# Fitting a minibinder to a tick von Hippel-Lindau protein

A tyrosine sits on a loop of the target, a putative von Hippel-Lindau protein from ticks (Ixodoidea), beside strands rich in aromatic side chains.

Target sequence: MSAGDVPPGLSGPSLVPSFVRFVNRTGRRVDVIWLDYNGTRVKYKSLEPAQVFDVDTFVNHPWIFRDSLTHDRLVVRHREVFLPPEPGRAGPGGERTRRIVPITLPVYSLKENCFQEIRKRIAPPDAICKTEIPTALQQEFLQFLQQR

Starting binder, 82 residues: GEEEEAAFRRFFMMPAGASPAQEALYRRIYRAAKEMDAEELRRLLEEELPPEERETMRKMLLYNAPLLEPRQRRFLRRFFRQ

The predicted pose of the binder on its target:
């Protein structure tokens, strides 16, 4: 990816409407989050598995998705930042269809998978200091728990 | 009607959790912009909108001005340039 291909972290001008249907295809509760004109996260809805959410948005408006409980990153088509597509032409009767946008799990790194499993087993989180895990990885784990 | 309500919500990207007070203020701002009422718009932004929200509101109005009529769009551009 060239430097010019980095997805925007905030919404731009609302020029082209886009009509989407988010579908939670994960086994997790998903927060659907809009990145506003300052890059501030605005939670629109939490979706239980298989739930859908219709939204009228705009092409230049990025969205992200997070596990509601853990804040683990989720993706649409392997990307963490979703940019709504341009709408198709309206049908003969003026009807429009919503673009189906499945939210899925990414391929987490080995370290991320391990940290997610450790998180399930260790409570409270600072109990990691009682393990034989190297101190540097313990610090990375605590940082992992703070990520949004 | 229902189209006017949908237009308002698209203009501000109103999330489901917005408070009634926030919605009421945004409707007044929207109306002031559509009526091109500079005095009321300035009052709302300077006196009723929390100061920390002013830059976000300025961006909302300018970035979403293309959703308005051409004269309303020009009004907003002049309003924030001055």
């Amino acid at each position: 990816m060239s430097a010019g291909d980095v997805p925007p972290g905030l919404s731009g001008p609302s020029l082209v409407p886009s009509f989407v249907r988010f579908v939670n295809r994960t086994g997790r509760r998903v927060d659907v989050i809009w990145l506003d004109y300052n890059g501030t996260r605005v939670k629109y809805k939490s979706l239980e598995p298989a739930q859908v959410f219709d939204v009228d948005t705009f092409v230049n408006h990025p969205w992200i998705f997070r596990d509601s409980l853990t804040h683990d990153r989720l993706v649409v088509r392997h990307r963490e930042v979703f940019l709504p597509p341009e709408p198709g032409r309206a049908g003969p009767g003026g009807e429009r269809t919503r673009r189906i946008v499945p939210i899925t799990l990414p391929v987490y790194s080995l370290k991320e998978n391990c940290f997610q499993e450790i998180r399930k087993r260790i409570a409270p989180p600072d109990a990691i200091c009682k393990t034989e895990i190297p101190t540097a990885l313990q610090q990375e784990f605590l940082q992992f728990l703070q990520q949004r | 009607g229902e189209e006017e309500e949908a237009a308002f919500r698209r203009f501000f990207m109103m999330p489901a959790g917005a408070s009634p007070a926030q919605e009421a203020l945004y409707r007044r701002i929207y109306r002031a912009a559509k009526e091109m009422d500079a005095e009321e718009l300035r009052r709302l932004l300077e006196e009723e909108l929390p100061p920390e929200e002013r830059e976000t509101m300025r961006k909302m109005l300018l970035y979403n001005a293309p959703l308005l009529e051409p004269r309303q769009r020009r009004f907003l551009r002049r309003f924030f340039r001055q």

All structures and binding effects here are computed rather than measured, so even the believable ones remain predictions.

The binder meets the target's strands with helix 1 and the following loop, while helix 4 lies against the target's loops. Each variant makes two swaps in the binder and is compared with the baseline, the best design so far. Swaps carry forward only when the variant improves on it.

## The strand face and neighbouring loops

What is the predicted effect of Arg10Lys with Met13His on binding? Negative. In the baseline, binder Arg10 forms a salt bridge with target Asp56, and binder Met13 nestles among target Trp34, Phe58 and Trp63. The variant cannot be placed reliably, perhaps because polar histidine suits that aromatic pocket poorly.

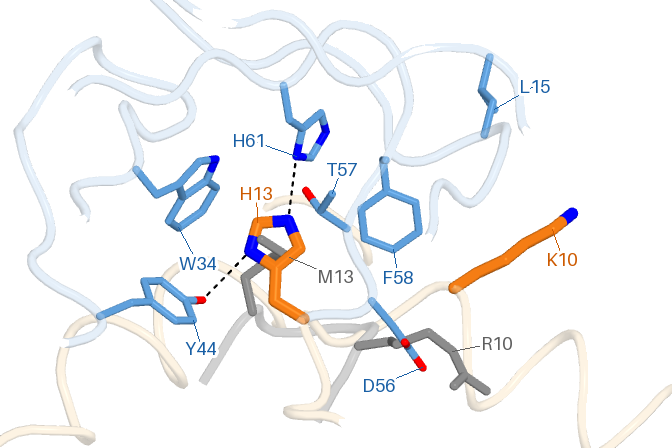
Met13His and Arg10Lys, with old side chains gray, new ones orange, and target residues including Trp34, Asp56 and Phe58 blue. Throughout, dashed lines are the polar contacts of just the one model drawn; the discussion ignores those that don't recur across predictions.

Does Tyr63Leu with Pro66Gly strengthen or weaken the modelled complex? It weakens it. The original tyrosine rests against target Gly12, Pro13 and Tyr37, and the proline against target Leu15. No dependable arrangement emerges; losing the ring or loosening the helix with glycine could be responsible.

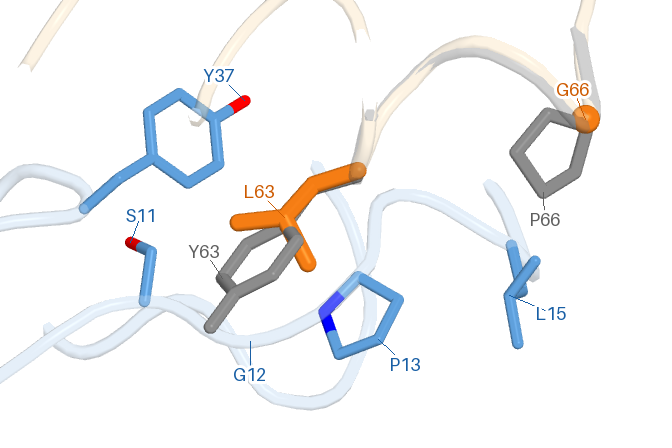
Tyr63Leu and Pro66Gly beside target Pro13, Leu15 and Tyr37.

If we introduce Lys59Arg and Asn64Lys, does predicted binding go down? Yes, it drops. Binder Lys59 hydrogen-bonds to target Tyr37 and Asn38, and binder Asn64 to target Ser14 and Tyr37. Longer side chains may disturb these bonds, though the variant's position is uncertain.

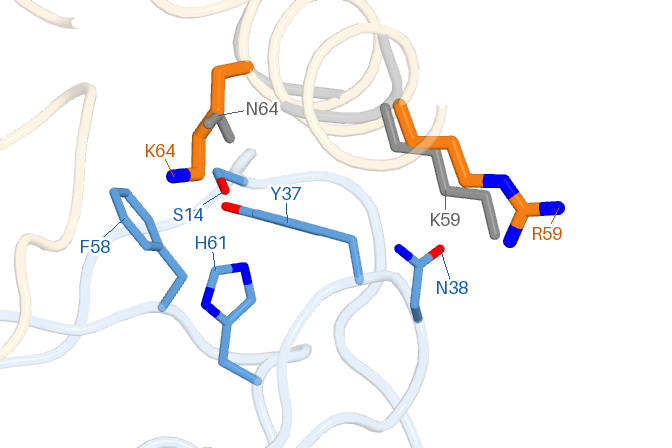
Lys59Arg and Asn64Lys, overlaid on the baseline's pose, near target Ser14, Tyr37 and Asn38.

Might Arg10Met with Lys59Glu make this a weaker binder? Not weaker, just about equivalent in the prediction, so the baseline stays. Methionine gives up the salt bridge to target Asp56 but adds contact with target Pro17 and Thr57. Glutamate touches target Tyr37 and Asn38 without lysine's hydrogen bonds. The binder shifts, and gains and losses may cancel.

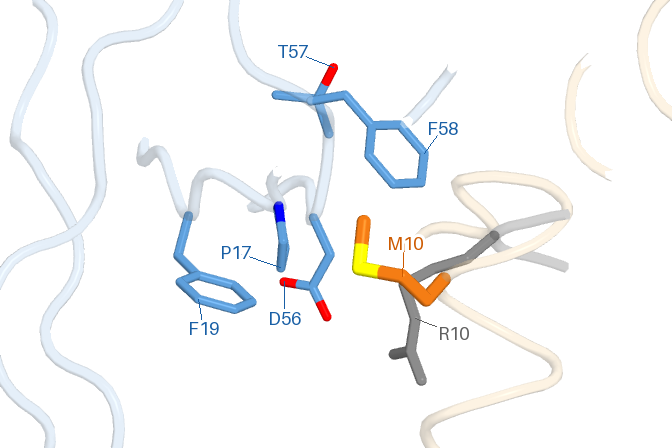
Arg10Met among target Pro17, Asp56, Thr57 and Phe58.

Does the variant with Tyr63Gln and Leu67Ser enhance binding? No, it is predicted to reduce it. Small polar groups replace the ring against target Pro13 and Tyr37 and the leucine against target Phe58. Lost hydrophobic cover is a plausible cause, with no trustworthy structure to confirm it.

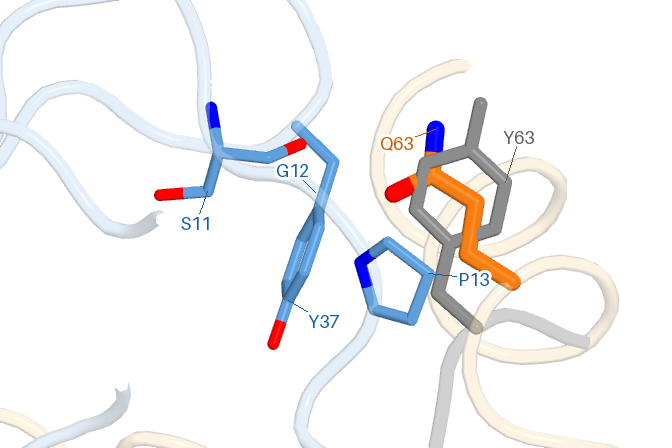
Tyr63Gln beside target Gly12, Pro13 and Tyr37.

Does Arg10Leu with Leu67Tyr favour or disfavour binding? It favours predicted binding, and both swaps enter the baseline. Leucine trades the salt bridge for nonpolar contact with target Pro17, while still touching target Asp56 and Phe58. Tyrosine keeps contact with target Phe58 and adds hydrogen bonds to the backbone of target Ser14 and Leu15, which a leucine side chain cannot make. Either swap may drive the gain.

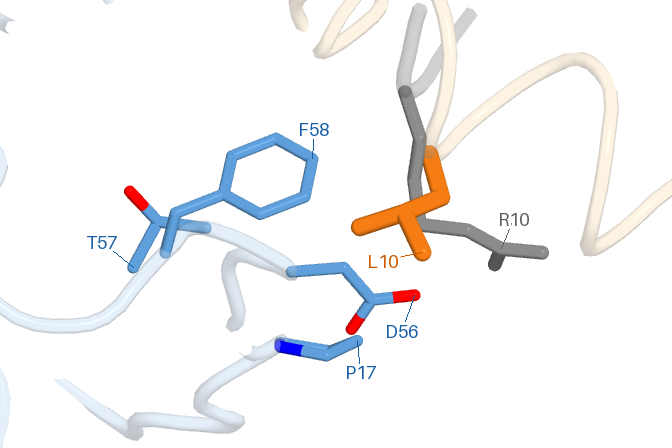
Arg10Leu among target Pro17, Asp56 and Phe58.

What is the expected effect of Met13Ile with Asn64His on binding? Strongly negative. Binder Met13 occupies the aromatic pocket, and binder Asn64 hydrogen-bonds to target Ser14. Branched isoleucine may fit less well than flexible methionine, but the variant has no reliable placement and histidine could share the blame.

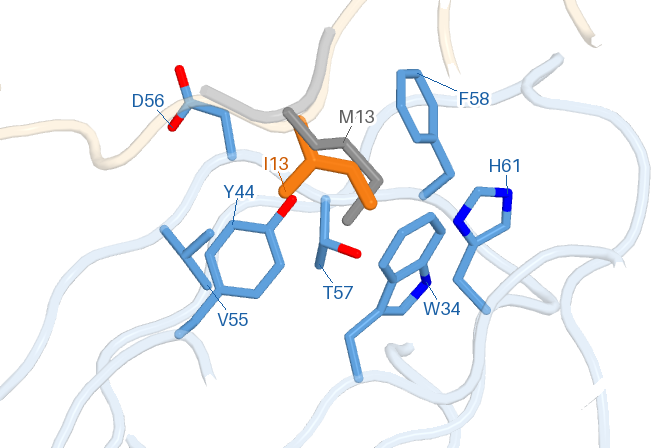
Met13Ile among target Trp34, Tyr44 and Phe58.

## Around target Trp34, Asp36 and Tyr37

Does Met60Arg with Pro66Val strengthen or weaken the modelled complex? It strengthens it, and this becomes the baseline. Arginine keeps methionine's contact with target Tyr37 and reaches target Trp34, plausibly because its flat, charged tip suits aromatic rings. Valine only grazes target Ser14, where proline had no lasting contact, though removing proline might help the helix.

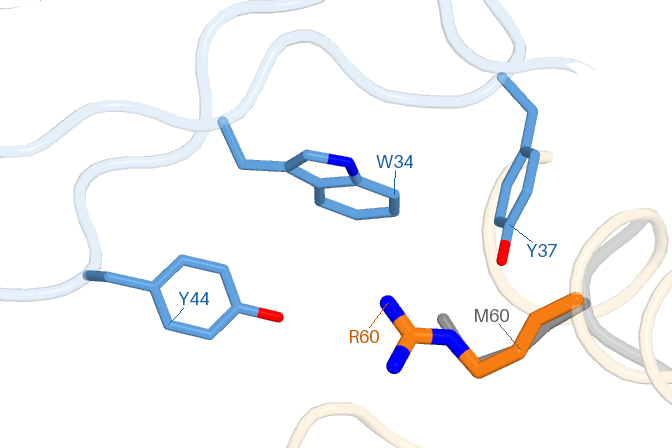
Met60Arg beside target Trp34, Tyr37 and Tyr44.

So if we introduce Pro15Val and Thr56Met, does predicted binding go down? Yes, steeply. Binder Pro15 lies against target Tyr44 and Phe53, and binder Thr56 now hydrogen-bonds to target Asp36. The variant settles into no convincing position, possibly through a slacker loop or the loss of that polar partner.

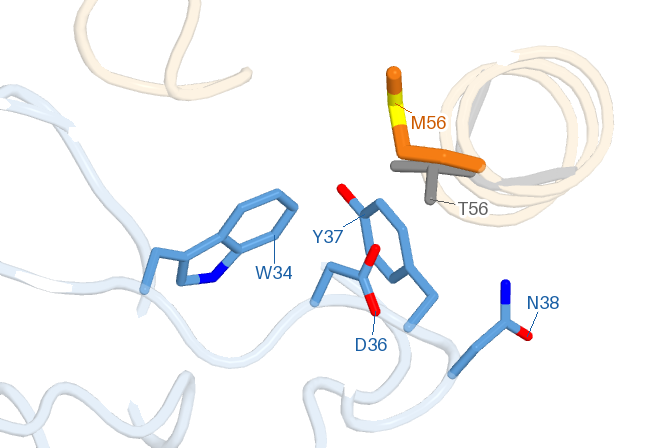
Thr56Met, overlaid on the baseline's pose, near target Trp34, Asp36 and Tyr37.

Would Thr56Arg with Lys59Met make a weaker binder? Far stronger, in fact, by prediction, and both swaps carry forward. Arginine turns threonine's hydrogen bond with target Asp36 into a salt bridge and extends to target Val42. Methionine stays against target Tyr37 but sheds lysine's hydrogen bonds. The charge pair is a likely contributor, although neither swap is tested alone.

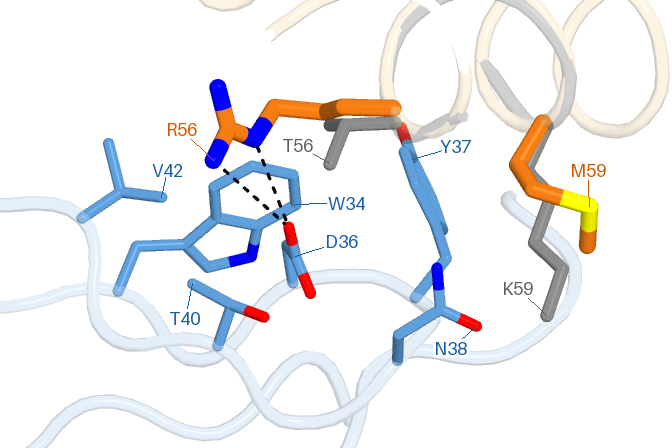
Thr56Arg and Lys59Met beside target Trp34, Asp36, Tyr37 and Val42.

Does the variant with Arg56Leu and Tyr67Gly enhance binding? No, computed binding falls sharply. Leucine still touches target Trp34, Asp36 and Tyr37 but cannot form a salt bridge. Glycine loses tyrosine's hydrogen bonds to the target backbone and its contact with target Pro17 and Phe58.

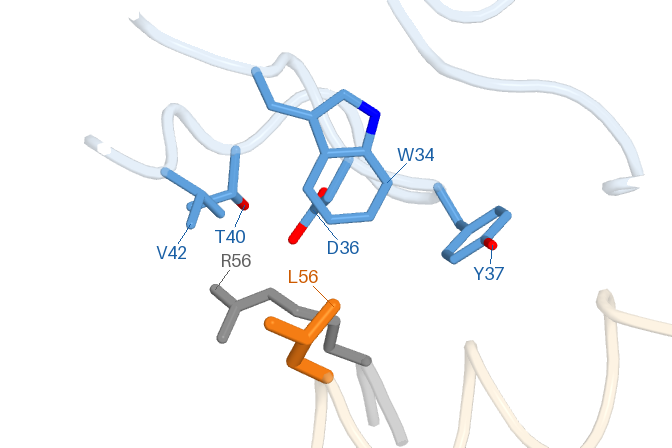
Arg56Leu beside target Trp34, Asp36 and Tyr37.

Does Arg56Gln with Tyr63Leu favour or disfavour binding? It heavily disfavours predicted binding. Glutamine offers target Asp36 a hydrogen bond without a charge, and leucine keeps target Pro13 and Tyr37 but misses Gly12. Binder Tyr67 also loses its bond to target Leu15, so the cost may spread beyond the swaps.

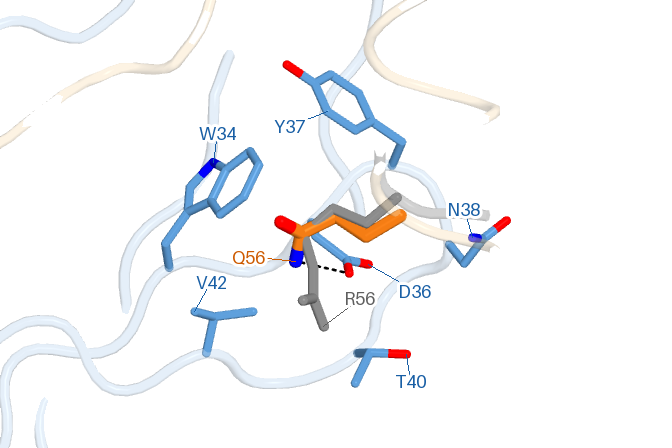
Arg56Gln beside target Trp34, Asp36 and Val42.

## The aromatic pocket and the face of helix 4

What is the predicted effect of Leu10Asn with Met13His on binding? Strongly negative. Polar residues replace the leucine on target Pro17 and Phe58 and the methionine in the pocket. No reliable complex results, as with the earlier Met13His variant, which suggests this surface prefers nonpolar partners.

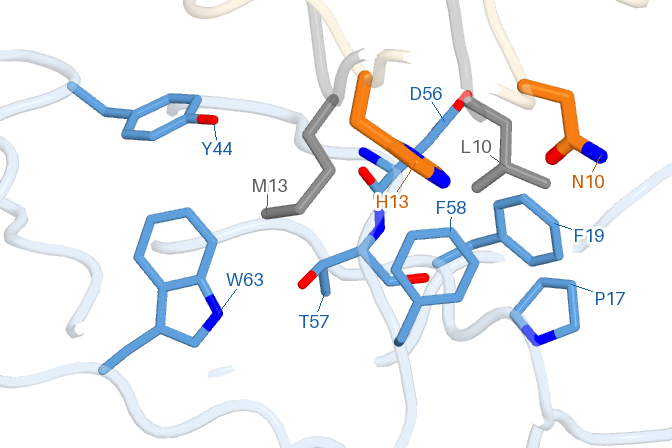
Met13His and Leu10Asn, overlaid on the baseline's pose, near target Pro17, Phe58 and Trp63.

Does Arg60His with Asn64His strengthen or weaken the modelled complex? It weakens it greatly. In this baseline, the arginine touches target Tyr37 and the asparagine bonds to target Ser14. The histidines keep those partners, both hydrogen-bond to target Tyr37, and between them reach target Trp34 and Phe58. Although binder Pro15 loses target Phe53, the contacts do not explain so large a drop.

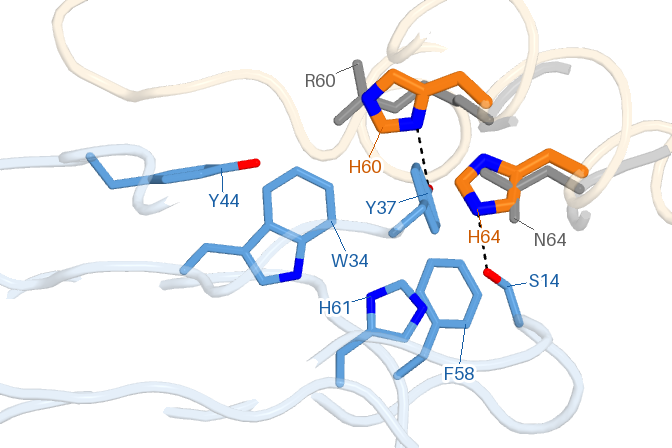
Asn64His and Arg60His among target Ser14, Trp34, Tyr37 and Phe58.

If we introduce Arg60Lys and Tyr63Trp, does expected binding go down? Yes, a long way. Lysine still meets target Tyr37, and tryptophan covers the same target residues as tyrosine. Binder Tyr67 loses some contact with target Ser14, but the cause of the decline remains unclear.

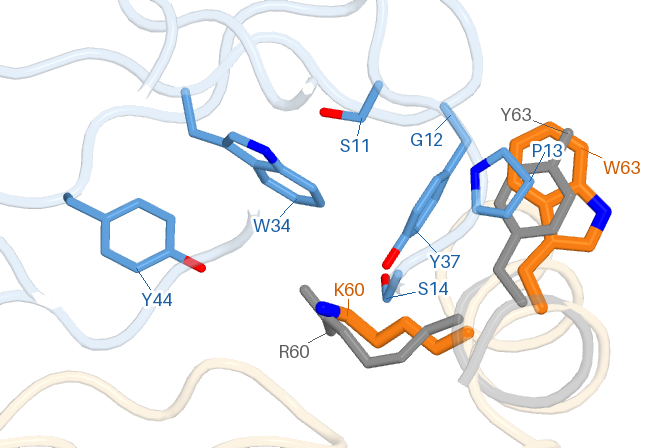
Tyr63Trp and Arg60Lys beside target Gly12, Pro13 and Tyr37.

Might Arg56Gln with Arg60Met make this a weaker binder? Yes, much weaker in the prediction. Glutamine loses the salt bridge and merely brushes target Trp34, Asp36 and Val42, while methionine meets target Trp34 instead of Tyr37. Every variant that removes binder Arg56 fares badly, which suggests it matters, though another swap always accompanies its loss.

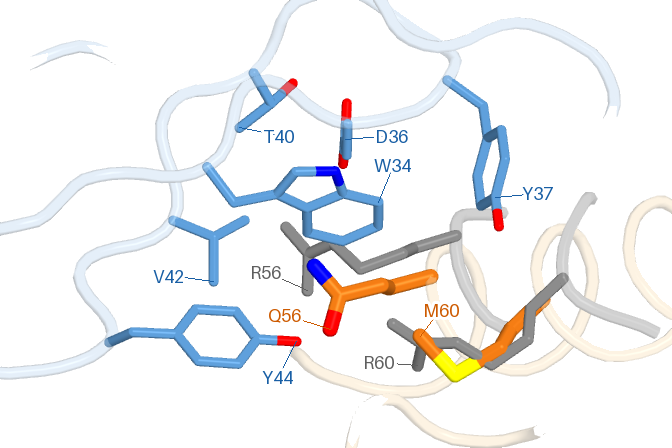
Arg56Gln and Arg60Met beside target Trp34, Asp36, Tyr37 and Val42.

## The whole interface

The best design carries Arg10Leu, Thr56Arg, Lys59Met, Met60Arg, Pro66Val and Leu67Tyr, and is predicted to bind far better than the start, with a confidently modelled interface.

Final sequence: GEEEEAAFRLFFMMPAGASPAQEALYRRIYRAAKEMDAEELRRLLEEELPPEERERMRMRLLYNAVYLEPRQRRFLRRFFRQ

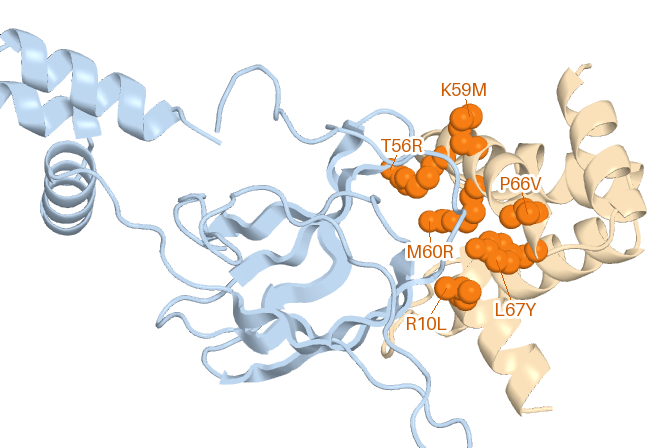
The final complex, with the target pale blue, the binder pale orange, and side chains changed from the start as orange spheres.

On the target's strands, the predictions favour nonpolar binder residues: Leu10 against target Phe58, flexible Met13 in the aromatic pocket, and Pro15 against target Tyr44 and Phe53.

Along helix 4, they favour a long, positive side chain, Arg56, facing target Asp36, with binder Met59, Arg60 and Tyr63 surrounding target Tyr37. Small, polar binder Asn64 bonds to target Ser14, while binder Tyr67 combines an aromatic ring with hydrogen bonds to the target's backbone.

Because the swaps come in pairs, each single preference is an inference. With that caution, the predictions argue against histidine at binder position 13, an uncharged residue at 56, bulkier residues at 64, very small ones at 67, and replacing Arg60 or Tyr63, even with close chemical relatives.